# Substitutions in an antibody Fv directed at a T9SS sorting domain protein

The target is a T9SS type A sorting domain-containing protein from a Marinimicrobia bacterium.

Target sequence: MKSPPLPAKFKMHAAYPNPFNPTTTLSYTLPNKNNVTIRLLDLRGGILKTHRLGKQNVGRQLFKIDGRNLASGTYIAQVETAGSVLNQKITLLK

Starting Fv, numbered sequentially along each chain: VH: DVQLQESGPSLVKPSQTLSLTCSVTGDSITNDGWSWIRKFPGNRLEYMGFVSSSGLIYYNPSLKSRISITRDTSKNQYYLDLNSVTTEDTATYYCANEALEYWGQGTLVTVSA VL: DIVLTQSPATLSVTPGNSVSLSCRASQSISIFLHWYQQKSHESPRLLIKYASTLQSGIPSRFSGSGSGTDFTLSINSVETEDFGMYFCQQEDFEPPTFGGGTKLEIK

All structures and binding effects described here are computational predictions, not measurements.

(1) The first variant substitutes F to W at light position 32, in CDR-L1, where the phenylalanine rests against target H51. Predicted binding is improved, and this becomes the working design. The tryptophan retains H51 and also reaches target L53 and F63, suggesting that its larger ring covers more of a hydrophobic patch.

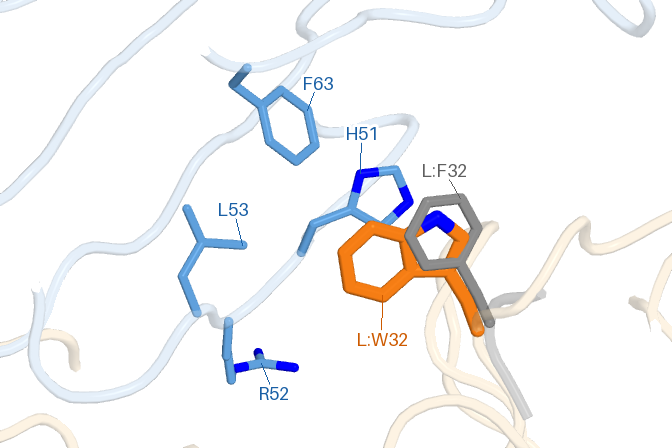
F to W at light position 32, with the old side chain gray, the new one orange, and target H51, R52, L53 and F63 blue. These views use one predicted model apiece and draw its polar contacts as dashes; a bond that most other predictions lack is treated as absent in the text.

(2) Light F93, in CDR-L3, lies against target K49, N69 and L70. Substituting F to M at this position is predicted to boost binding and is carried forward. Methionine keeps K49 and L70 but gives up N69. Its flexible, nonpolar chain may fit this surface more comfortably than a rigid ring.

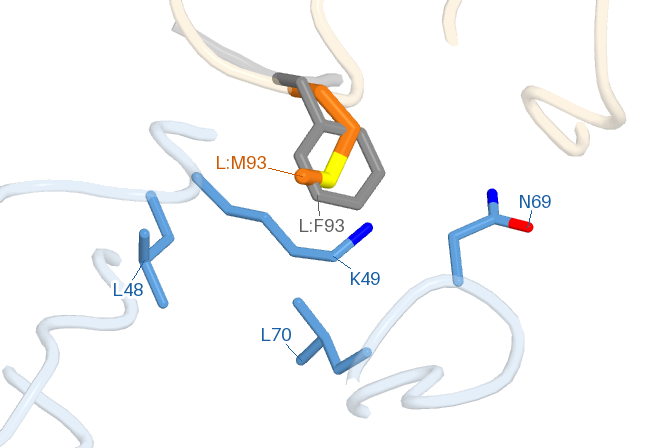
F to M at light position 93, with target L48, K49, N69 and L70.

(3) E to D at heavy position 98 shortens a CDR-H3 acid that forms salt bridges with target R39 and R52, near the like-charged target E80. The variant comes out behind in the prediction and is set aside. Aspartate still pairs with R52 and hydrogen bonds to target T37, but its failure to reach R39 may explain the deficit.

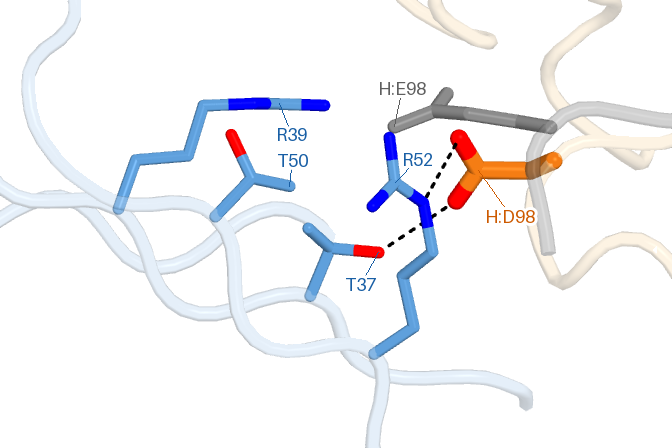
E to D at heavy position 98, with target T37, R39, T50 and R52.

(4) E to F at heavy position 98 replaces the same arginine-bridging glutamate with an aromatic ring. Predicted binding is sharply reduced, so the glutamate stays. Phenylalanine lies against target T37, T50 and R52 but cannot form salt bridges, probably leaving this basic patch short of compensating charge.

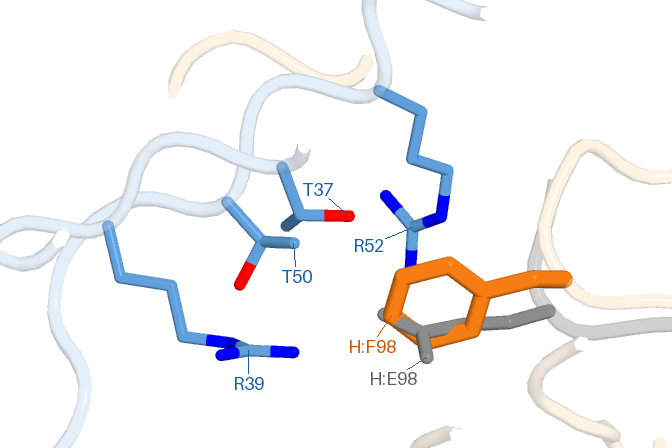
E to F at heavy position 98, with target T37, R39, T50 and R52.

(5) Light D92, in CDR-L3, forms a salt bridge with target K49 and touches target H51. D to W at this position is predicted to be tolerated, without a gain, and is not adopted. Tryptophan contacts target K49, H51 and D66 and hydrogen bonds to target N69, which may offset the lost charge pair.

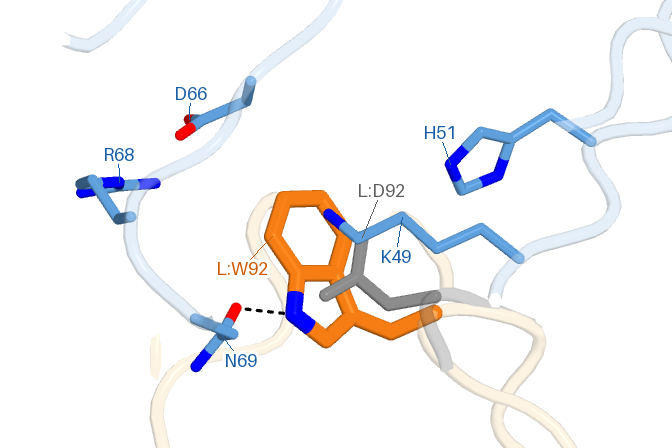
D to W at light position 92, with target K49, H51, D66, R68 and N69.

(6) This variant combines F to N at heavy position 50 and S to I at heavy position 53, both in CDR-H2, with W to F at light position 32. On the target, the original phenylalanine touches R39, the serine hydrogen bonds to E80 and G83, and the tryptophan covers H51, L53 and F63. The result is a poorer predicted binder and is dropped. Heavy N50 only grazes target R52, heavy I53 rests on target E80 and A82, and light F32 misses target L53. Reversing the first substitution probably contributes, although the effects are not separated here.

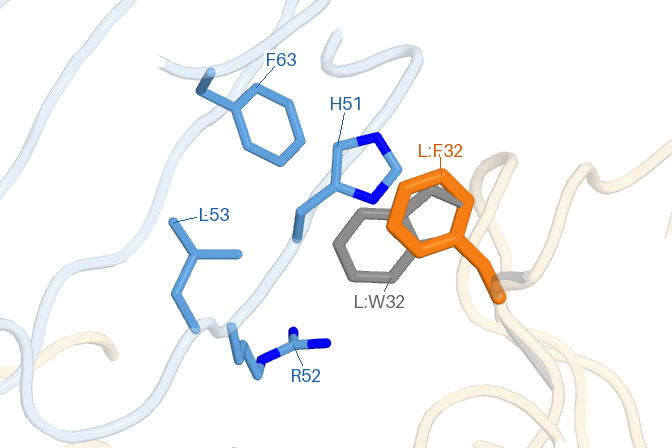
W to F at light position 32, with target H51, R52, L53 and F63.

(7) Light E91, in CDR-L3, hydrogen bonds to target H51 and R52 and forms a salt bridge with the latter. E to Y at this position is predicted to diminish binding and is not kept. Tyrosine lies against target T50 and R52 and hydrogen bonds to the arginine, but these neutral contacts apparently do not replace those of the acid.

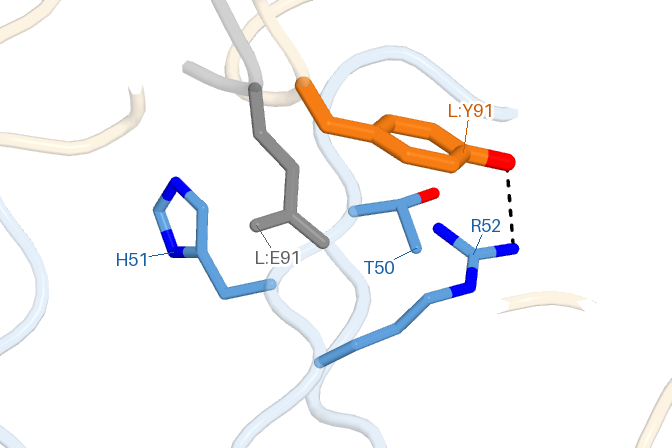
E to Y at light position 91, with target T50, H51 and R52.

(8) E to T at light position 94 alters a CDR-L3 residue that runs along target I47, L48 and K49, pairs with the L48 backbone and hydrogen bonds to target T50. Predicted binding is reduced, and the working design stands. Threonine preserves the backbone pairing and bonds to the main chain of I47 and L48, but loses K49 and T50. The glutamate's reach or charge may therefore matter.

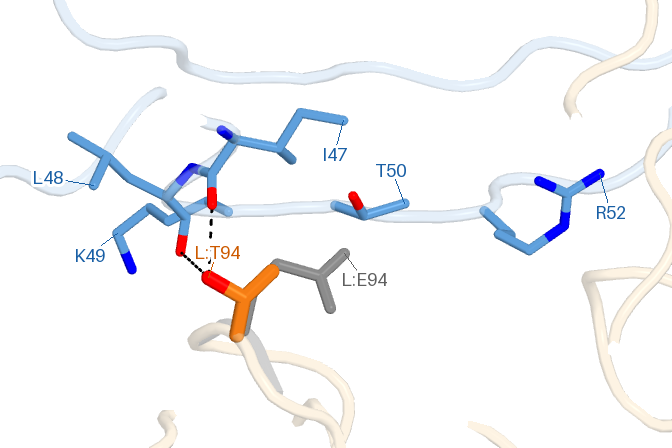
E to T at light position 94, with target I47, L48, K49, T50 and R52.

(9) F to Y at heavy position 50 adds a hydroxyl to the ring that leans on target R39. Predicted binding is essentially unchanged, and phenylalanine is retained. Tyrosine touches and hydrogen bonds to target R39 and T50, while light E91 loses its salt bridge to target R52, so gains and losses may cancel.

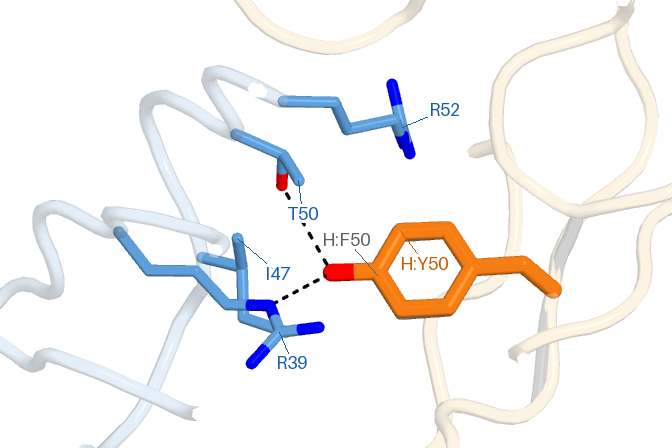
F to Y at heavy position 50, with target R39, I47, T50 and R52.

(10) Light Y50, in CDR-L2, hydrogen bonds to the backbone of target R52. With Y to W at this position, the variant comes out about level in the prediction and is not taken forward. Tryptophan makes an equivalent bond and adds contact with target L53, perhaps balanced by the R52 contacts that heavy E98 and light E91 partly give up.

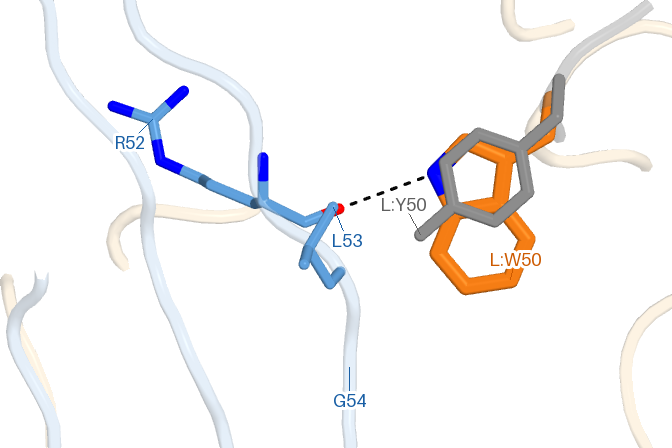
Y to W at light position 50, with target R52, L53 and G54.

(11) S to L at heavy position 54 and L to Q at heavy position 56, both in CDR-H2, accompany D to L at light position 92. Beforehand, heavy S54 hydrogen bonds to target E80, heavy L56 contacts target R39 and I47, and light D92 pairs with target K49. The combination is predicted to be severely damaging and is discarded. Heavy L54 touches target E80, G83 and V85 without hydrogen bonding, heavy Q56 bonds to target Q78 instead, and light L92 makes little contact. Lost bonds to E80, including that from heavy S52, plausibly contribute, but no substitution can be singled out.

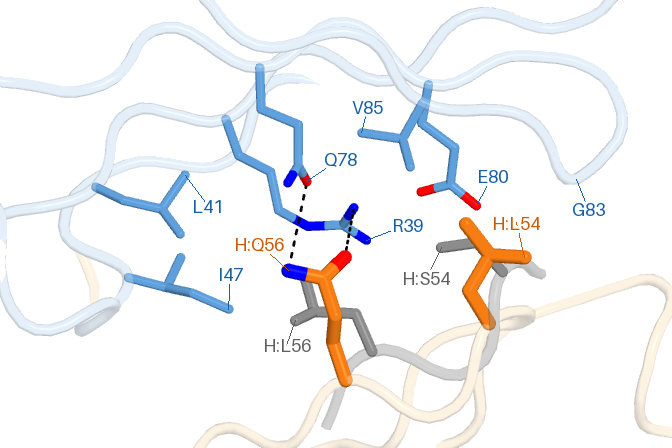
S to L at heavy position 54 and L to Q at heavy position 56, with target R39, L41, I47, Q78, E80, G83 and V85.

(12) Here F to E at heavy position 50 joins L to Q at heavy position 56 and M to E at light position 93. The outgoing nonpolar residues collectively cover target R39, I47, K49 and L70. This variant falls far behind in the prediction and is not retained. Heavy E50 forms salt bridges with target R39 and R52, but heavy E98 loses its own to R52, and heavy Q56 and light E93 scarcely meet the target. Added charge seems unable to make up for the lost packing.

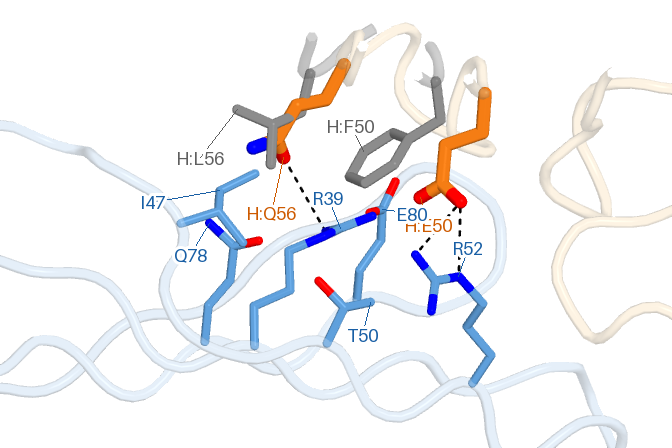
L to Q at heavy position 56 and F to E at heavy position 50, with target R39, I47, T50, R52, Q78 and E80.

(13) The heavy chain receives S to I at position 52, S to R at position 54 and L to Y at position 56. Both serines hydrogen bond to target E80, and the leucine sits against target R39 and I47. Predicted binding is greatly reduced, and none of the substitutions is kept. The variant cannot be placed reliably on the target, so its contacts offer no explanation, though crowding by the larger side chains is possible.

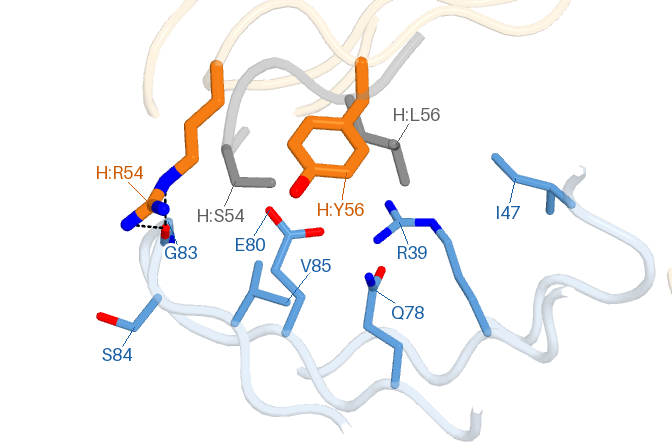
S to R at heavy position 54 and L to Y at heavy position 56, with target R39, I47, Q78, E80, G83, S84 and V85.

(14) W to N at light position 32 puts a small amide in place of the ring spanning target H51, L53 and F63. The substitution is predicted to diminish binding, so tryptophan remains. Asparagine only brushes H51, supporting the inference that this patch favors a broad aromatic surface.

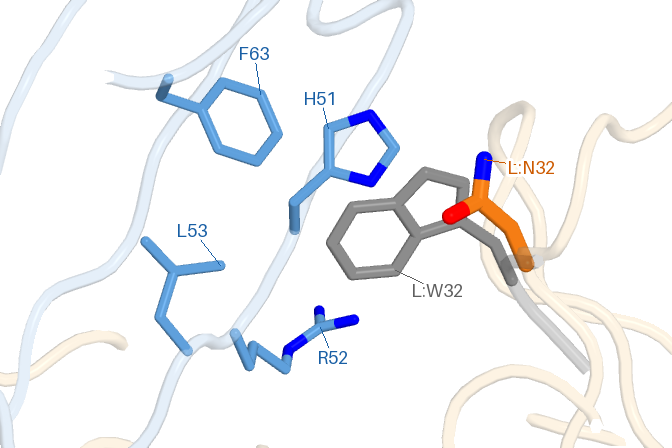
W to N at light position 32, with target H51, R52, L53 and F63.

(15) Heavy S53 hydrogen bonds to target E80 and the backbone of target G83. S to K at this position leaves predicted binding about the same and is not adopted. Lysine lies along target A82 and G83 without forming a salt bridge to E80, and heavy S52 also loses its E80 bond. These particular serine bonds thus appear replaceable.

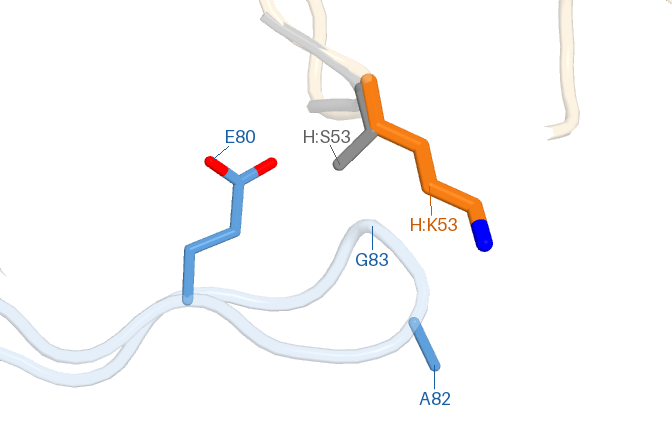
S to K at heavy position 53, with target E80, A82 and G83.

(16) E to K at heavy position 98 reverses the charge of the residue that pairs with target R39 and R52 and sits near target E80. The variant is a much poorer predicted binder and is set aside. No dependable bound structure emerges, so repulsion by the arginines is an inference from chemistry, though one consistent with variant 4.

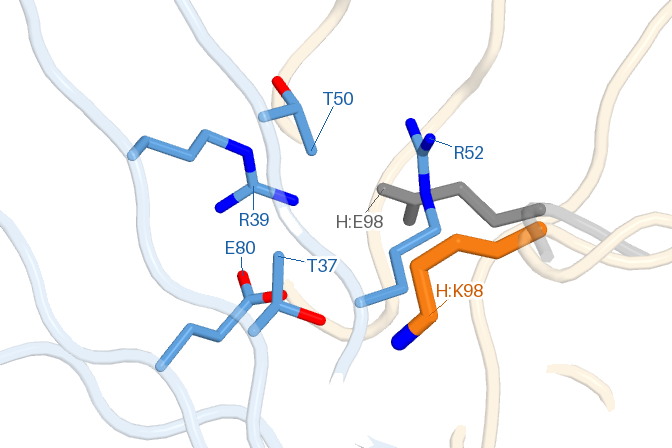
E to K at heavy position 98, overlaid on the working design's pose, with target T37, R39, T50, R52 and E80.

(17) This variant carries S to P at heavy position 53, E to D at heavy position 98 and S to F at light position 28, in CDR-L1. Heavy S53 bonds to target E80 and G83, heavy E98 bridges target R39 and R52, and light S28 makes a backbone hydrogen bond to target N69. Together the substitutions are predicted to be advantageous, and all enter the working design. Light F28 keeps the N69 bond and adds packing against target R68, heavy P53 makes little contact, and heavy D98 pairs with R52 but not R39. Because the aspartate alone is unfavorable in variant 3, the gain presumably involves the phenylalanine, the proline or their interplay with it.

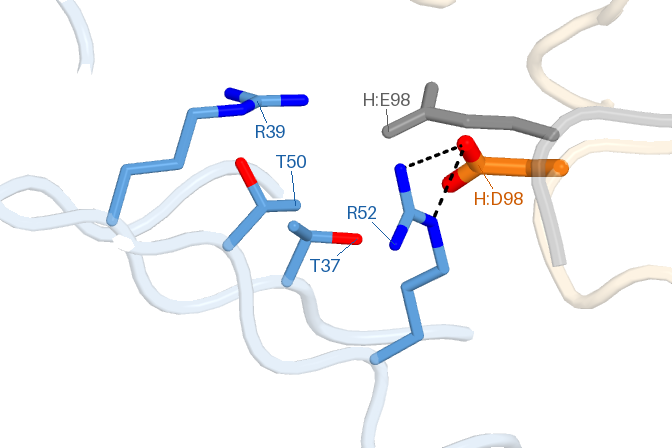
E to D at heavy position 98, with target T37, R39, T50 and R52.

(18) Heavy N31, in CDR-H1, is in marginal contact with target N35. N to Y at this position makes no appreciable difference to predicted binding, and asparagine stays. Tyrosine likewise only skims N35, suggesting that the position is peripheral.

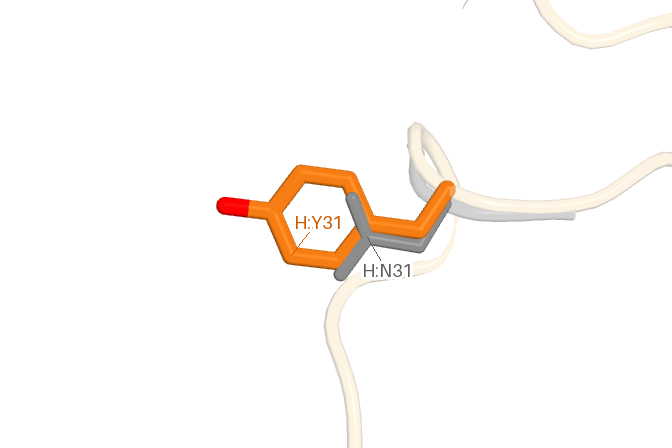
N to Y at heavy position 31, with no target residue near enough to be drawn.

The best design overall is variant 17, a far better predicted binder than the starting Fv, with a confidently modelled interface. It differs from the start by light F28, W32 and M93 and heavy P53 and D98.

Final sequence: VH: DVQLQESGPSLVKPSQTLSLTCSVTGDSITNDGWSWIRKFPGNRLEYMGFVSPSGLIYYNPSLKSRISITRDTSKNQYYLDLNSVTTEDTATYYCANDALEYWGQGTLVTVSA VL: DIVLTQSPATLSVTPGNSVSLSCRASQFISIWLHWYQQKSHESPRLLIKYASTLQSGIPSRFSGSGSGTDFTLSINSVETEDFGMYFCQQEDMEPPTFGGGTKLEIK

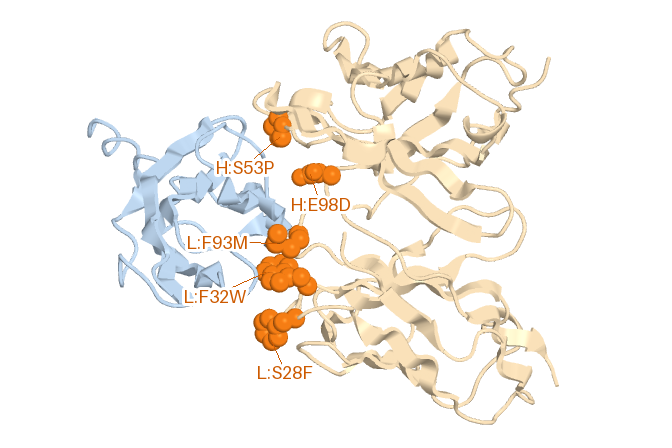
The final complex, with the target pale blue, the binder pale orange and side chains that differ from the start as orange spheres.

The predictions favor a binder that follows the target from I47 to L53 and meets its basic residues with acids. Heavy position 98 and light E91 supply negative charge at target R52, while light E94 pairs with the target L48 backbone and reaches target T50. At heavy position 98, glutamate is preferred in a direct comparison, although the best design carries aspartate.

Around these acids, the predictions favor nonpolar packing: tryptophan at light position 32 over target H51, L53 and F63, and methionine at light position 93 against target K49 and L70. Combined substitutions suggest, less firmly, an aromatic ring at light position 28, hydrophobic side chains at heavy positions 50 and 56 near target R39 and I47, and a small hydrogen bond donor at heavy position 54 facing target E80. Light positions 50 and 92 and heavy positions 31 and 53 each accept a larger residue without predicted benefit.

The predictions disfavor aromatic or basic residues at heavy position 98, the neutral replacements tried at light positions 91 and 94, and a small polar residue at light position 32. They also argue against enlarging several CDR-H2 side chains together or making several nonpolar contact residues polar at once.